# Nanobody substitutions against a gag domain protein of Austropuccinia psidii

The target is a retrotransposon gag domain-containing protein from the rust fungus Austropuccinia psidii MF-1, and the sequence used may be just one domain of it.

Target sequence: MGQALLKEVPKPKEWPDFSGEGEYDHMEFIRGIEIIKDDFELPERLVTARFNTFFSRLAHRWYIKLRQAHGHQSWTWWKKQIINKWENDA

Starting nanobody: DVQLQASGGGSVQAGGSLRLSCVASQNITRFLILGWYRQVPGSQRERVALIHKESGYYAGSVEGRFTISRDNAKNSIYLQMNNLKPEDSAVYYCRATSSGAYWGQGTQVTVSS

Predicted structure:
């Protein structure tokens, strides 16, 4: 689809950040990641390699526990985990 | 819904310059990514330049020659194209992405040697 690769990709700090606290919107976070991934045509491994920088505070501790328990997983797998964890929180 | 109107295309000799404009029907600050793409007949549409936050990102073939920019007050996205080459000839499309993607109708750029 995208024939020409962009010379640079967004820096880790320019990706969405998710804390899982306060007035969070986990679906908006997921959407932001997917927009960047799709528009920059990034390989999945580049996205998953940056996960440690996407999560902060409560969500970071949650991410570390899941990564320790389940190892490397796809973006699709992580998307499901995020949705399940925060689906019913206010 | 969002409408994007691209303009500024035309014919120039190699080495020349053109500035493309794209005017949005809504406030462009609502979009996460703004960009310019191009397509020649028979090929897939390719990314030329994107703006994410305050940073521009360019295809290697145009870096140093093209500059993407935005003017939020005018709801406009621009592509300044310098040192144009015949290989830059294409229909150029602007794109804006948020929860969905919106495309302009395209503007033809033709560079003759």

Numbering runs sequentially along each chain, with no antibody scheme. The site combines a helical surface, carrying the target's G32, I35, I36, D39 and F40, with an N-terminal loop that runs through L6, K7 and P10 toward a helical E14. The starting nanobody reaches it with all three CDRs and some framework, and its R47 and R95 form salt bridges with target E41 and D39, respectively.

All structures and shifts in binding described here come from computation, not experiment. Each design is compared with the parent sequence, meaning the best one so far.

## Design 1: K53N

The nanobody's K53, in CDR2, lies against target E14 and hydrogen-bonds to its backbone. What happens when neutral asparagine replaces it?

Prediction: Binding is expected to stay about the same, so the parent sequence is kept. N53 also hydrogen-bonds to E14, which suggests that a positive charge is unnecessary here.

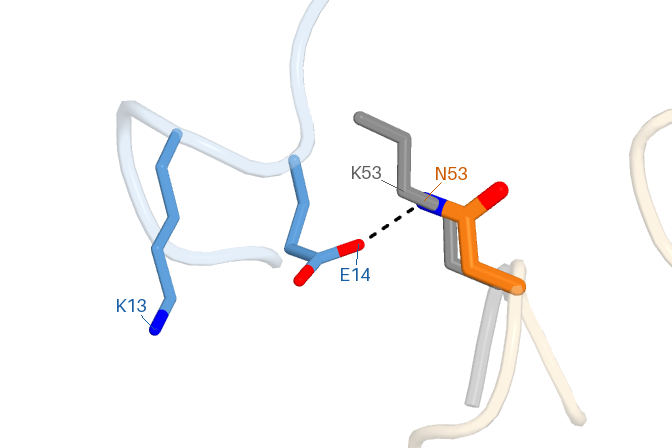
K53N beside target K13 and E14, with the old side chain gray, the new one orange and target residues blue. In every panel, a dashed line is a polar contact in that particular model; the description keeps to bonds found in a majority of the models.

## Design 2: I33V, K53N and S99D

In CDR1, I33 rests on target I35, I36, D39 and F40. K53 meets target E14, and S99 in CDR3 grazes target R31 and I35. How do valine, asparagine and aspartate fare together?

Prediction: This design is expected to be a stronger binder and becomes the parent sequence. V33 keeps its contacts except I36, which the nanobody's L32 picks up. N53 hydrogen-bonds to E14, and D99 only brushes R31. Since K53N alone changed little, the gain may involve a better fit for valine or an acid near arginine, but neither is isolated.

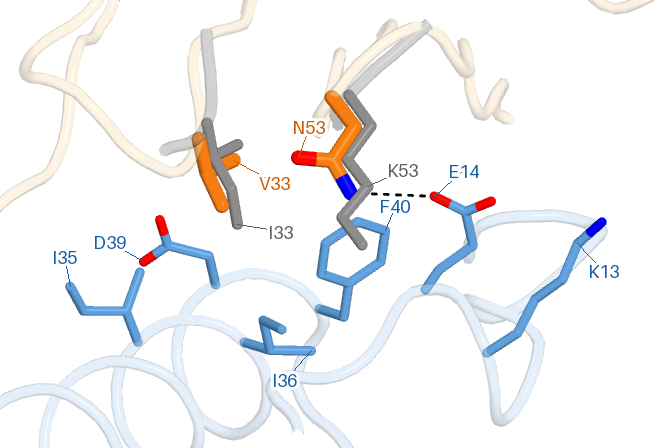
I33V and K53N with target K13, E14, I35, I36, D39 and F40.

## Design 3: H52L

H52 in CDR2 touches target P10, E14, I36 and F40, and hydrogen-bonds to the E14 backbone. What does leucine do in its place?

Prediction: A stronger binder is expected, and H52L is carried forward. Leucine gives up the hydrogen bond but keeps the same neighbors, while the nanobody's Y57 gains a bond to the target's K11 backbone. This largely nonpolar patch probably suits a hydrocarbon better than a polar ring.

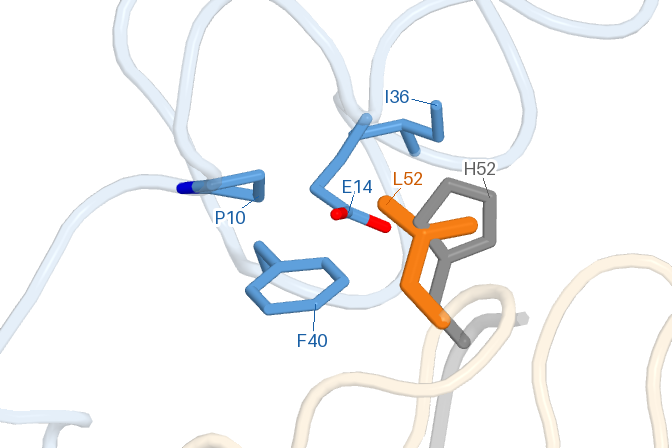
H52L among target P10, E14, I36 and F40.

## Design 4: S55H

S55 in CDR2 hydrogen-bonds to target E14. Does exchanging it for histidine matter?

Prediction: The design is expected to bind about as well as the parent sequence, which stays. H55 only skims target E8, K11 and E14, so the serine's bond appears dispensable.

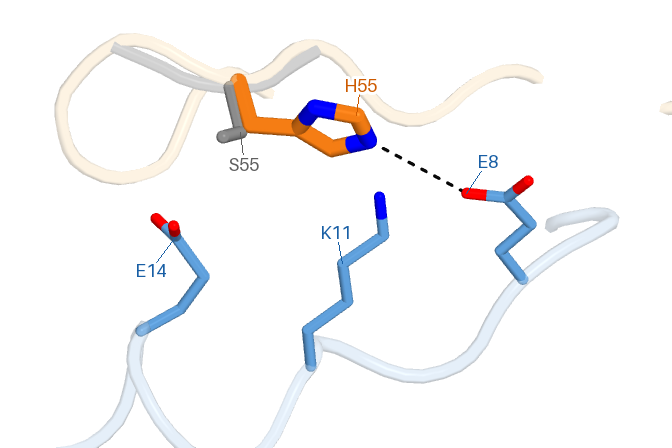
S55H near target E8, K11 and E14.

## Design 5: V33W and E54N

V33 now sits against target D39 and F40, while E54 in CDR2 hardly reaches target E14. What follows from tryptophan at the first position and asparagine at the second?

Prediction: The result is expected to be a far weaker binder, with no reliable binding pose, and is dropped. Tryptophan may be too bulky to fit against the helix, though E54N could also contribute.

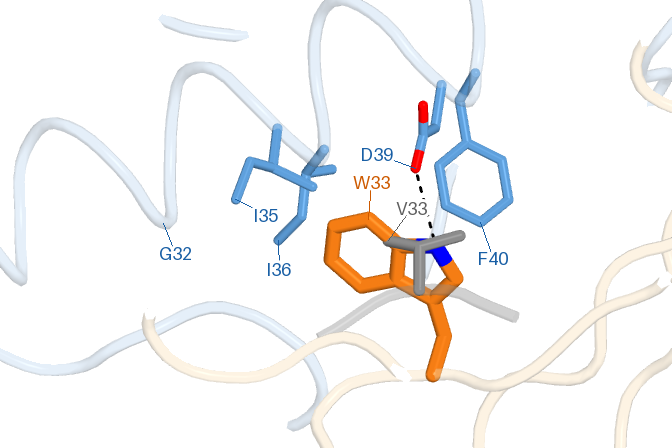
V33W facing target G32, I35, I36, D39 and F40.

## Design 6: L32F and L52P

L32 in CDR1 covers target G32, I35 and I36, and L52 meets target P10, E14, I36 and F40. How does the interface respond to phenylalanine and proline?

Prediction: The pair is expected to make a stronger binder, giving a new parent sequence. F32 spreads across target P16, E28, R31, G32 and I35. P52 keeps P10, E14 and F40, while the nanobody's V33 trades F40 for I36. N53 now hydrogen-bonds to the target's K13 backbone and, through its own backbone, to E14.

Glycine has no side chain, so target G32 plausibly leaves room for a flat ring, and proline may stiffen CDR2 in a useful shape. The two contributions cannot be separated.

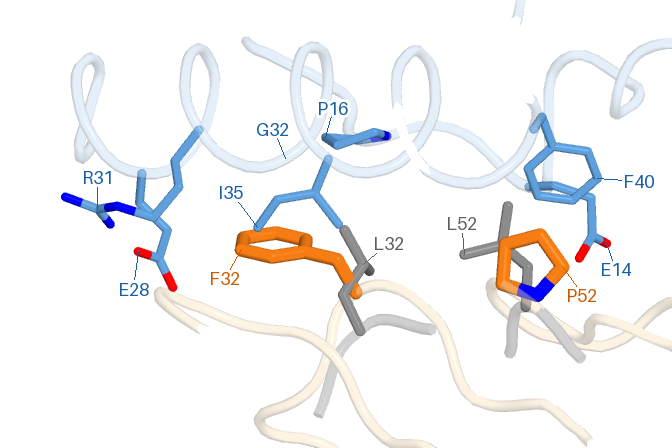
L32F and L52P with target E14, P16, E28, R31, G32, I35 and F40.

## Design 7: F32D, Y58N and A59F

F32 occupies the patch around target G32. In CDR2, Y58 makes a backbone-to-backbone hydrogen bond with target K7, and A59 lightly touches target A4 through K7. Where do aspartate, asparagine and phenylalanine take the design?

Prediction: Expect a much weaker binder, for which no dependable pose emerges. The parent sequence stands. Losing the ring at 32 is one plausible cause, but any of the three substitutions could be involved.

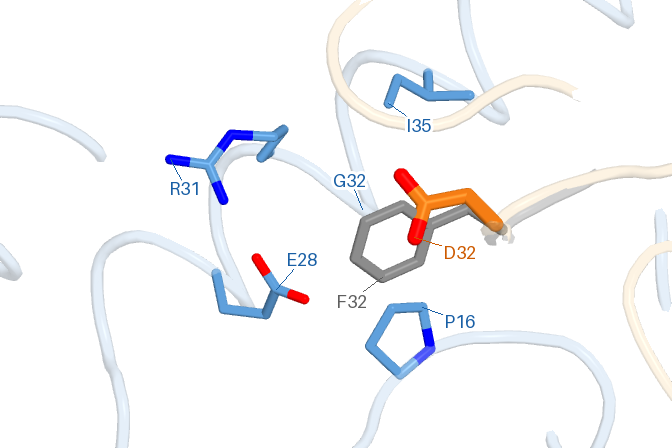
F32D, laid onto the parent's pose, with target P16, E28, R31, G32 and I35.

## Design 8: F32D

F32 contacts target P16, G32 and I35, along with the charged E28 and R31. What does aspartate do as the only substitution?

Prediction: This too is expected to be a far weaker binder without a credible pose, and it is discarded. F32D alone is therefore enough to account for design 7. Aspartate might pair with R31, but it probably sacrifices broad packing and brings negative charge near E28.

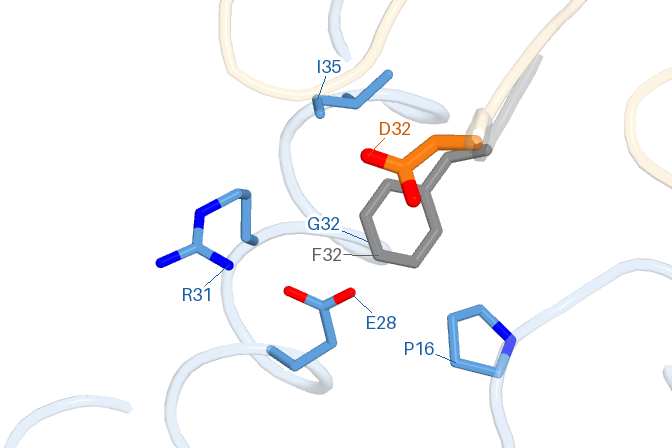
F32D alone, placed on the parent's pose, beside target P16, E28, R31, G32 and I35.

## Design 9: S55G and A59G

S55 now rests on target E14 and hydrogen-bonds to it through both side chain and backbone. A59 skims the target's N-terminal loop. What if both become glycine?

Prediction: No clear change in binding is expected, and the parent sequence remains. G55 keeps the backbone bond to E14, G59 brushes target L5 and L6, and the nanobody's P52 loses contact with target P10. Together with S55H, this suggests that side chain 55 matters little.

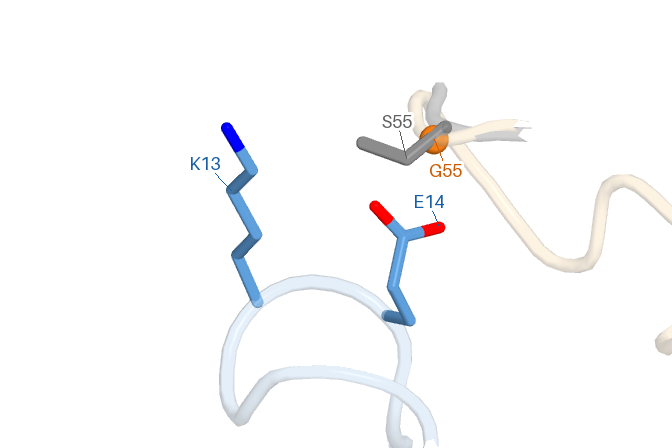
S55G next to target K13 and E14.

## Design 10: Y57Q

Y57 in CDR2 lies against target E8, P10, E14 and F40, and hydrogen-bonds to the K11 backbone. How does glutamine compare?

Prediction: The design is expected to be a much weaker binder and is set aside, with no trustworthy pose. Glutamine can form hydrogen bonds, but likely cannot replace a broad ring against P10 and F40.

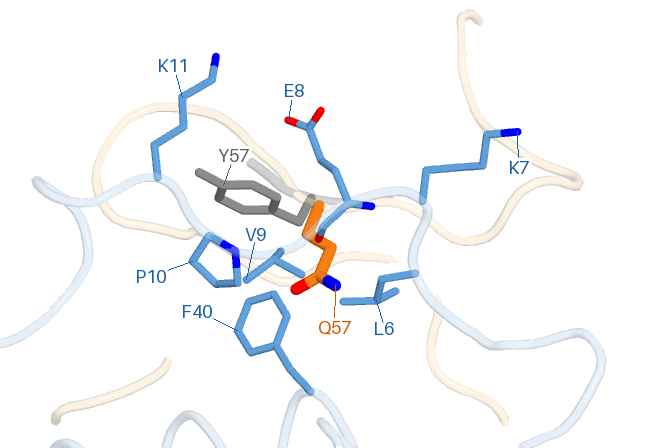
Y57Q, overlaid on the parent's pose, with target L6, K7, E8, V9, P10, K11 and F40.

## Design 11: N53D

N53 hydrogen-bonds to the target's K13 backbone and both touches and bonds to E14. What is the effect of aspartate, which has nearly the same shape?

Prediction: A far weaker binder is expected, its pose unresolved, so N53 stays. Lysine and asparagine, both tolerated here, can donate side-chain hydrogen bonds. Aspartate normally cannot, and its charge may also repel E14.

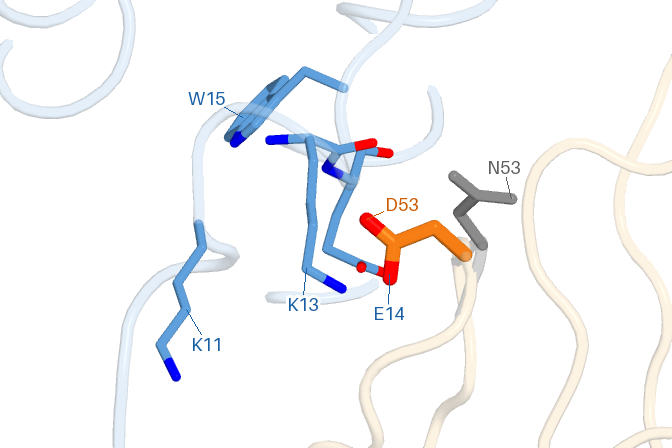
N53D, set on the parent's pose, near target K11, K13, E14 and W15.

## Design 12: Y58E

Y58 meets target K7 through a hydrogen bond between their backbones. What happens with glutamate here?

Prediction: Y58E is expected to give a much weaker binder with no convincing pose, and is not kept. The contacts do not explain this, since glutamate has the same backbone. Tyrosine may help support the nanobody's local structure.

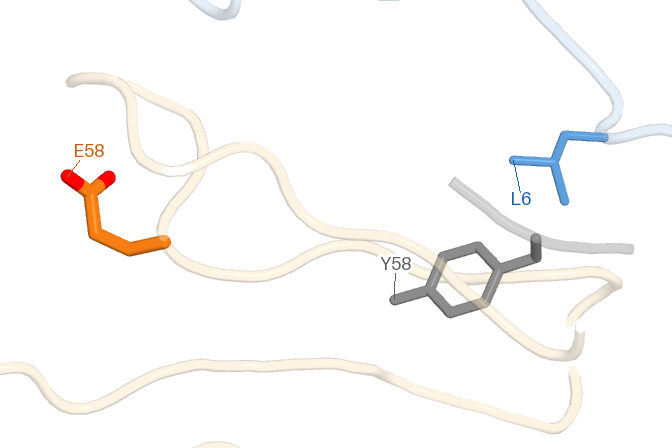
Y58E, laid onto the parent's pose, beside target L6.

## Design 13: F32Y, L50Y and E54L

F32 covers the target's G32 patch, and L50 in CDR2 sits against target L6, D39 and F40. E54 now forms a salt bridge with target K13 and a backbone hydrogen bond to E14. How do two tyrosines and a leucine fare?

Prediction: Together they are expected to make a far weaker binder, lacking a reliable pose, so the parent sequence holds. Crowding at 50, an awkward hydroxyl at 32 or loss of the salt bridge could each be responsible.

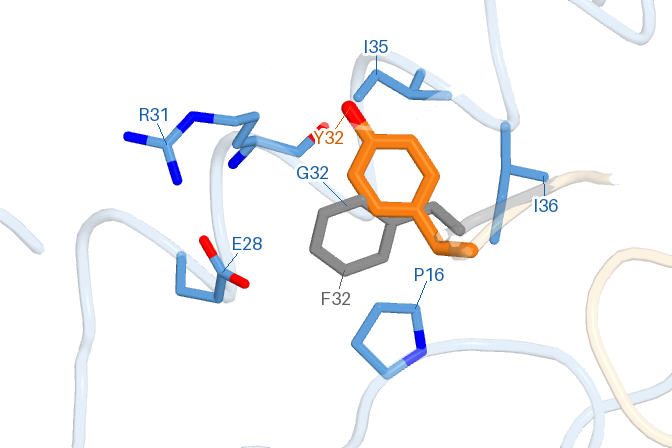
F32Y, placed on the parent's pose, among target P16, E28, R31, G32, I35 and I36.

## Design 14: L50I

L50 touches target L6 in the loop and D39 and F40 on the helix. What comes of its isomer, isoleucine?

Prediction: This design is expected to be a much weaker binder and is dropped. I50 keeps only F40. Although V33 gains target I35, the nanobody loses the Y58 bond to target K7, the P52 contact with P10 and the T97 packing on D39. Branching closer to the backbone probably spoils the fit between loop and helix and shifts neighboring contacts.

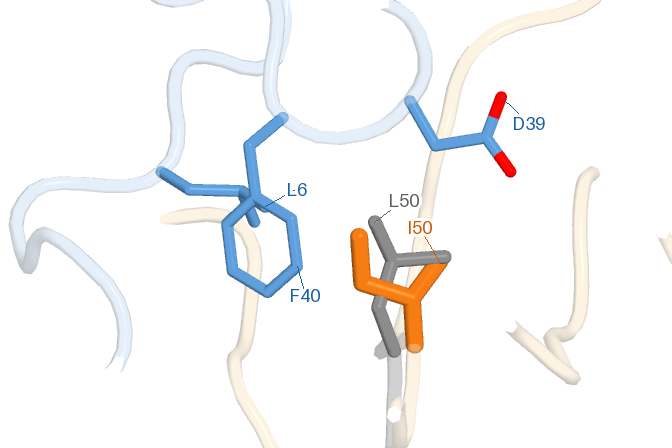
L50I with target L6, D39 and F40.

## Design 15: V33F and T97N

V33 contacts target I36 and D39, while T97 in CDR3 rests on target I35 and D39 and hydrogen-bonds to the latter. What do phenylalanine and asparagine bring?

Prediction: The expectation is a far weaker binder with no dependable pose, and neither substitution is kept. As in design 5, a ring at 33 may crowd the helix, but both designs carry a second substitution that could be the cause.

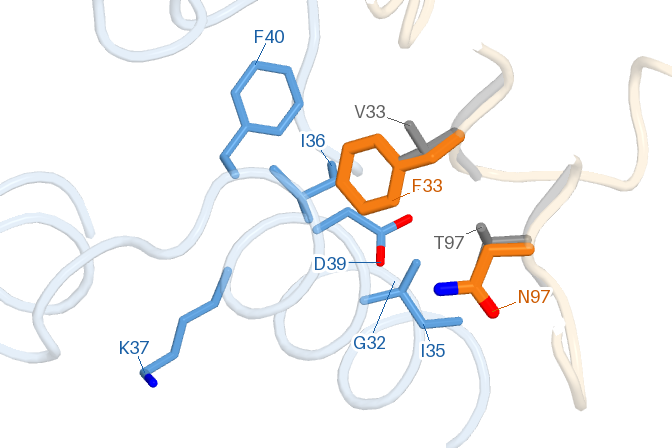
V33F and T97N, overlaid on the parent's pose, facing target G32, I35, I36, K37, D39 and F40.

## Design 16: P52R and Y58R

P52 nestles against target P10, E14 and F40, and Y58 pairs its backbone with that of target K7. How does arginine do at both positions?

Prediction: The design is expected to be a much weaker binder, without a credible pose, and the parent sequence is retained. Arginine may be too long and polar for the patch at 52, though replacing Y58 could suffice, as it did with glutamate.

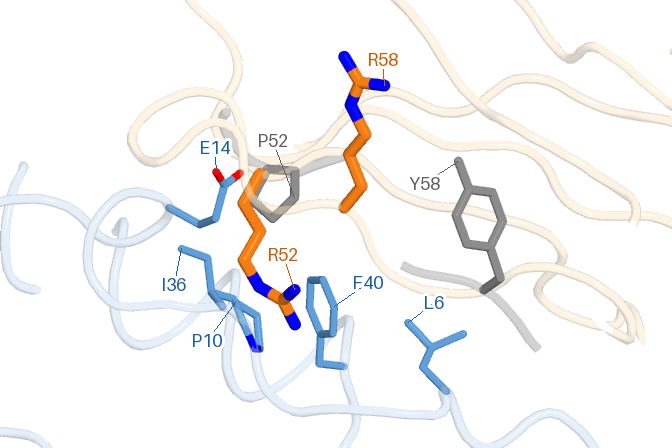
P52R and Y58R, set on the parent's pose, with target L6, P10, E14, I36 and F40.

## What the target wants from a binder

The best overall is design 6, which carries L32F, I33V, H52P, K53N and S99D. It is expected to be a far stronger binder than the starting nanobody, and its interface is modelled with confidence.

Final sequence: DVQLQASGGGSVQAGGSLRLSCVASQNITRFFVLGWYRQVPGSQRERVALIPNESGYYAGSVEGRFTISRDNAKNSIYLQMNNLKPEDSAVYYCRATSDGAYWGQGTQVTVSS

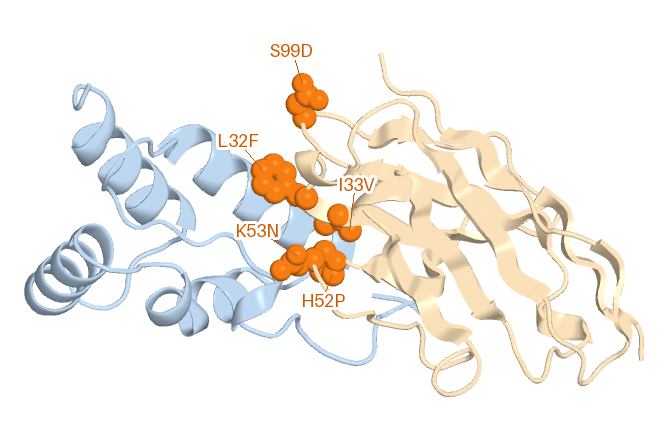
The whole final complex, with the target pale blue, the nanobody pale orange and side chains that differ from the start as orange spheres.

The predictions favor a closely fitted nonpolar center. On the nanobody, that means phenylalanine at 32 over target G32, a small aliphatic residue at 33, leucine at 50 between target L6 and F40, and proline or leucine at 52 with tyrosine at 57 against target P10 and F40.

Around this center, they favor a hydrogen-bond donor at 53 and retaining Y58, while position 55 is permissive. The modelled interface also pairs nanobody R47 with target E41, E54 with K13, and R95 and T97 with D39, though none of these is tested alone.

The predictions argue against acids at nanobody positions 32, 53 and 58, isoleucine at 50 and glutamine at 57. Large rings at 33 or 50 and arginine at 52 also look unfavorable, but that evidence comes only from combined substitutions.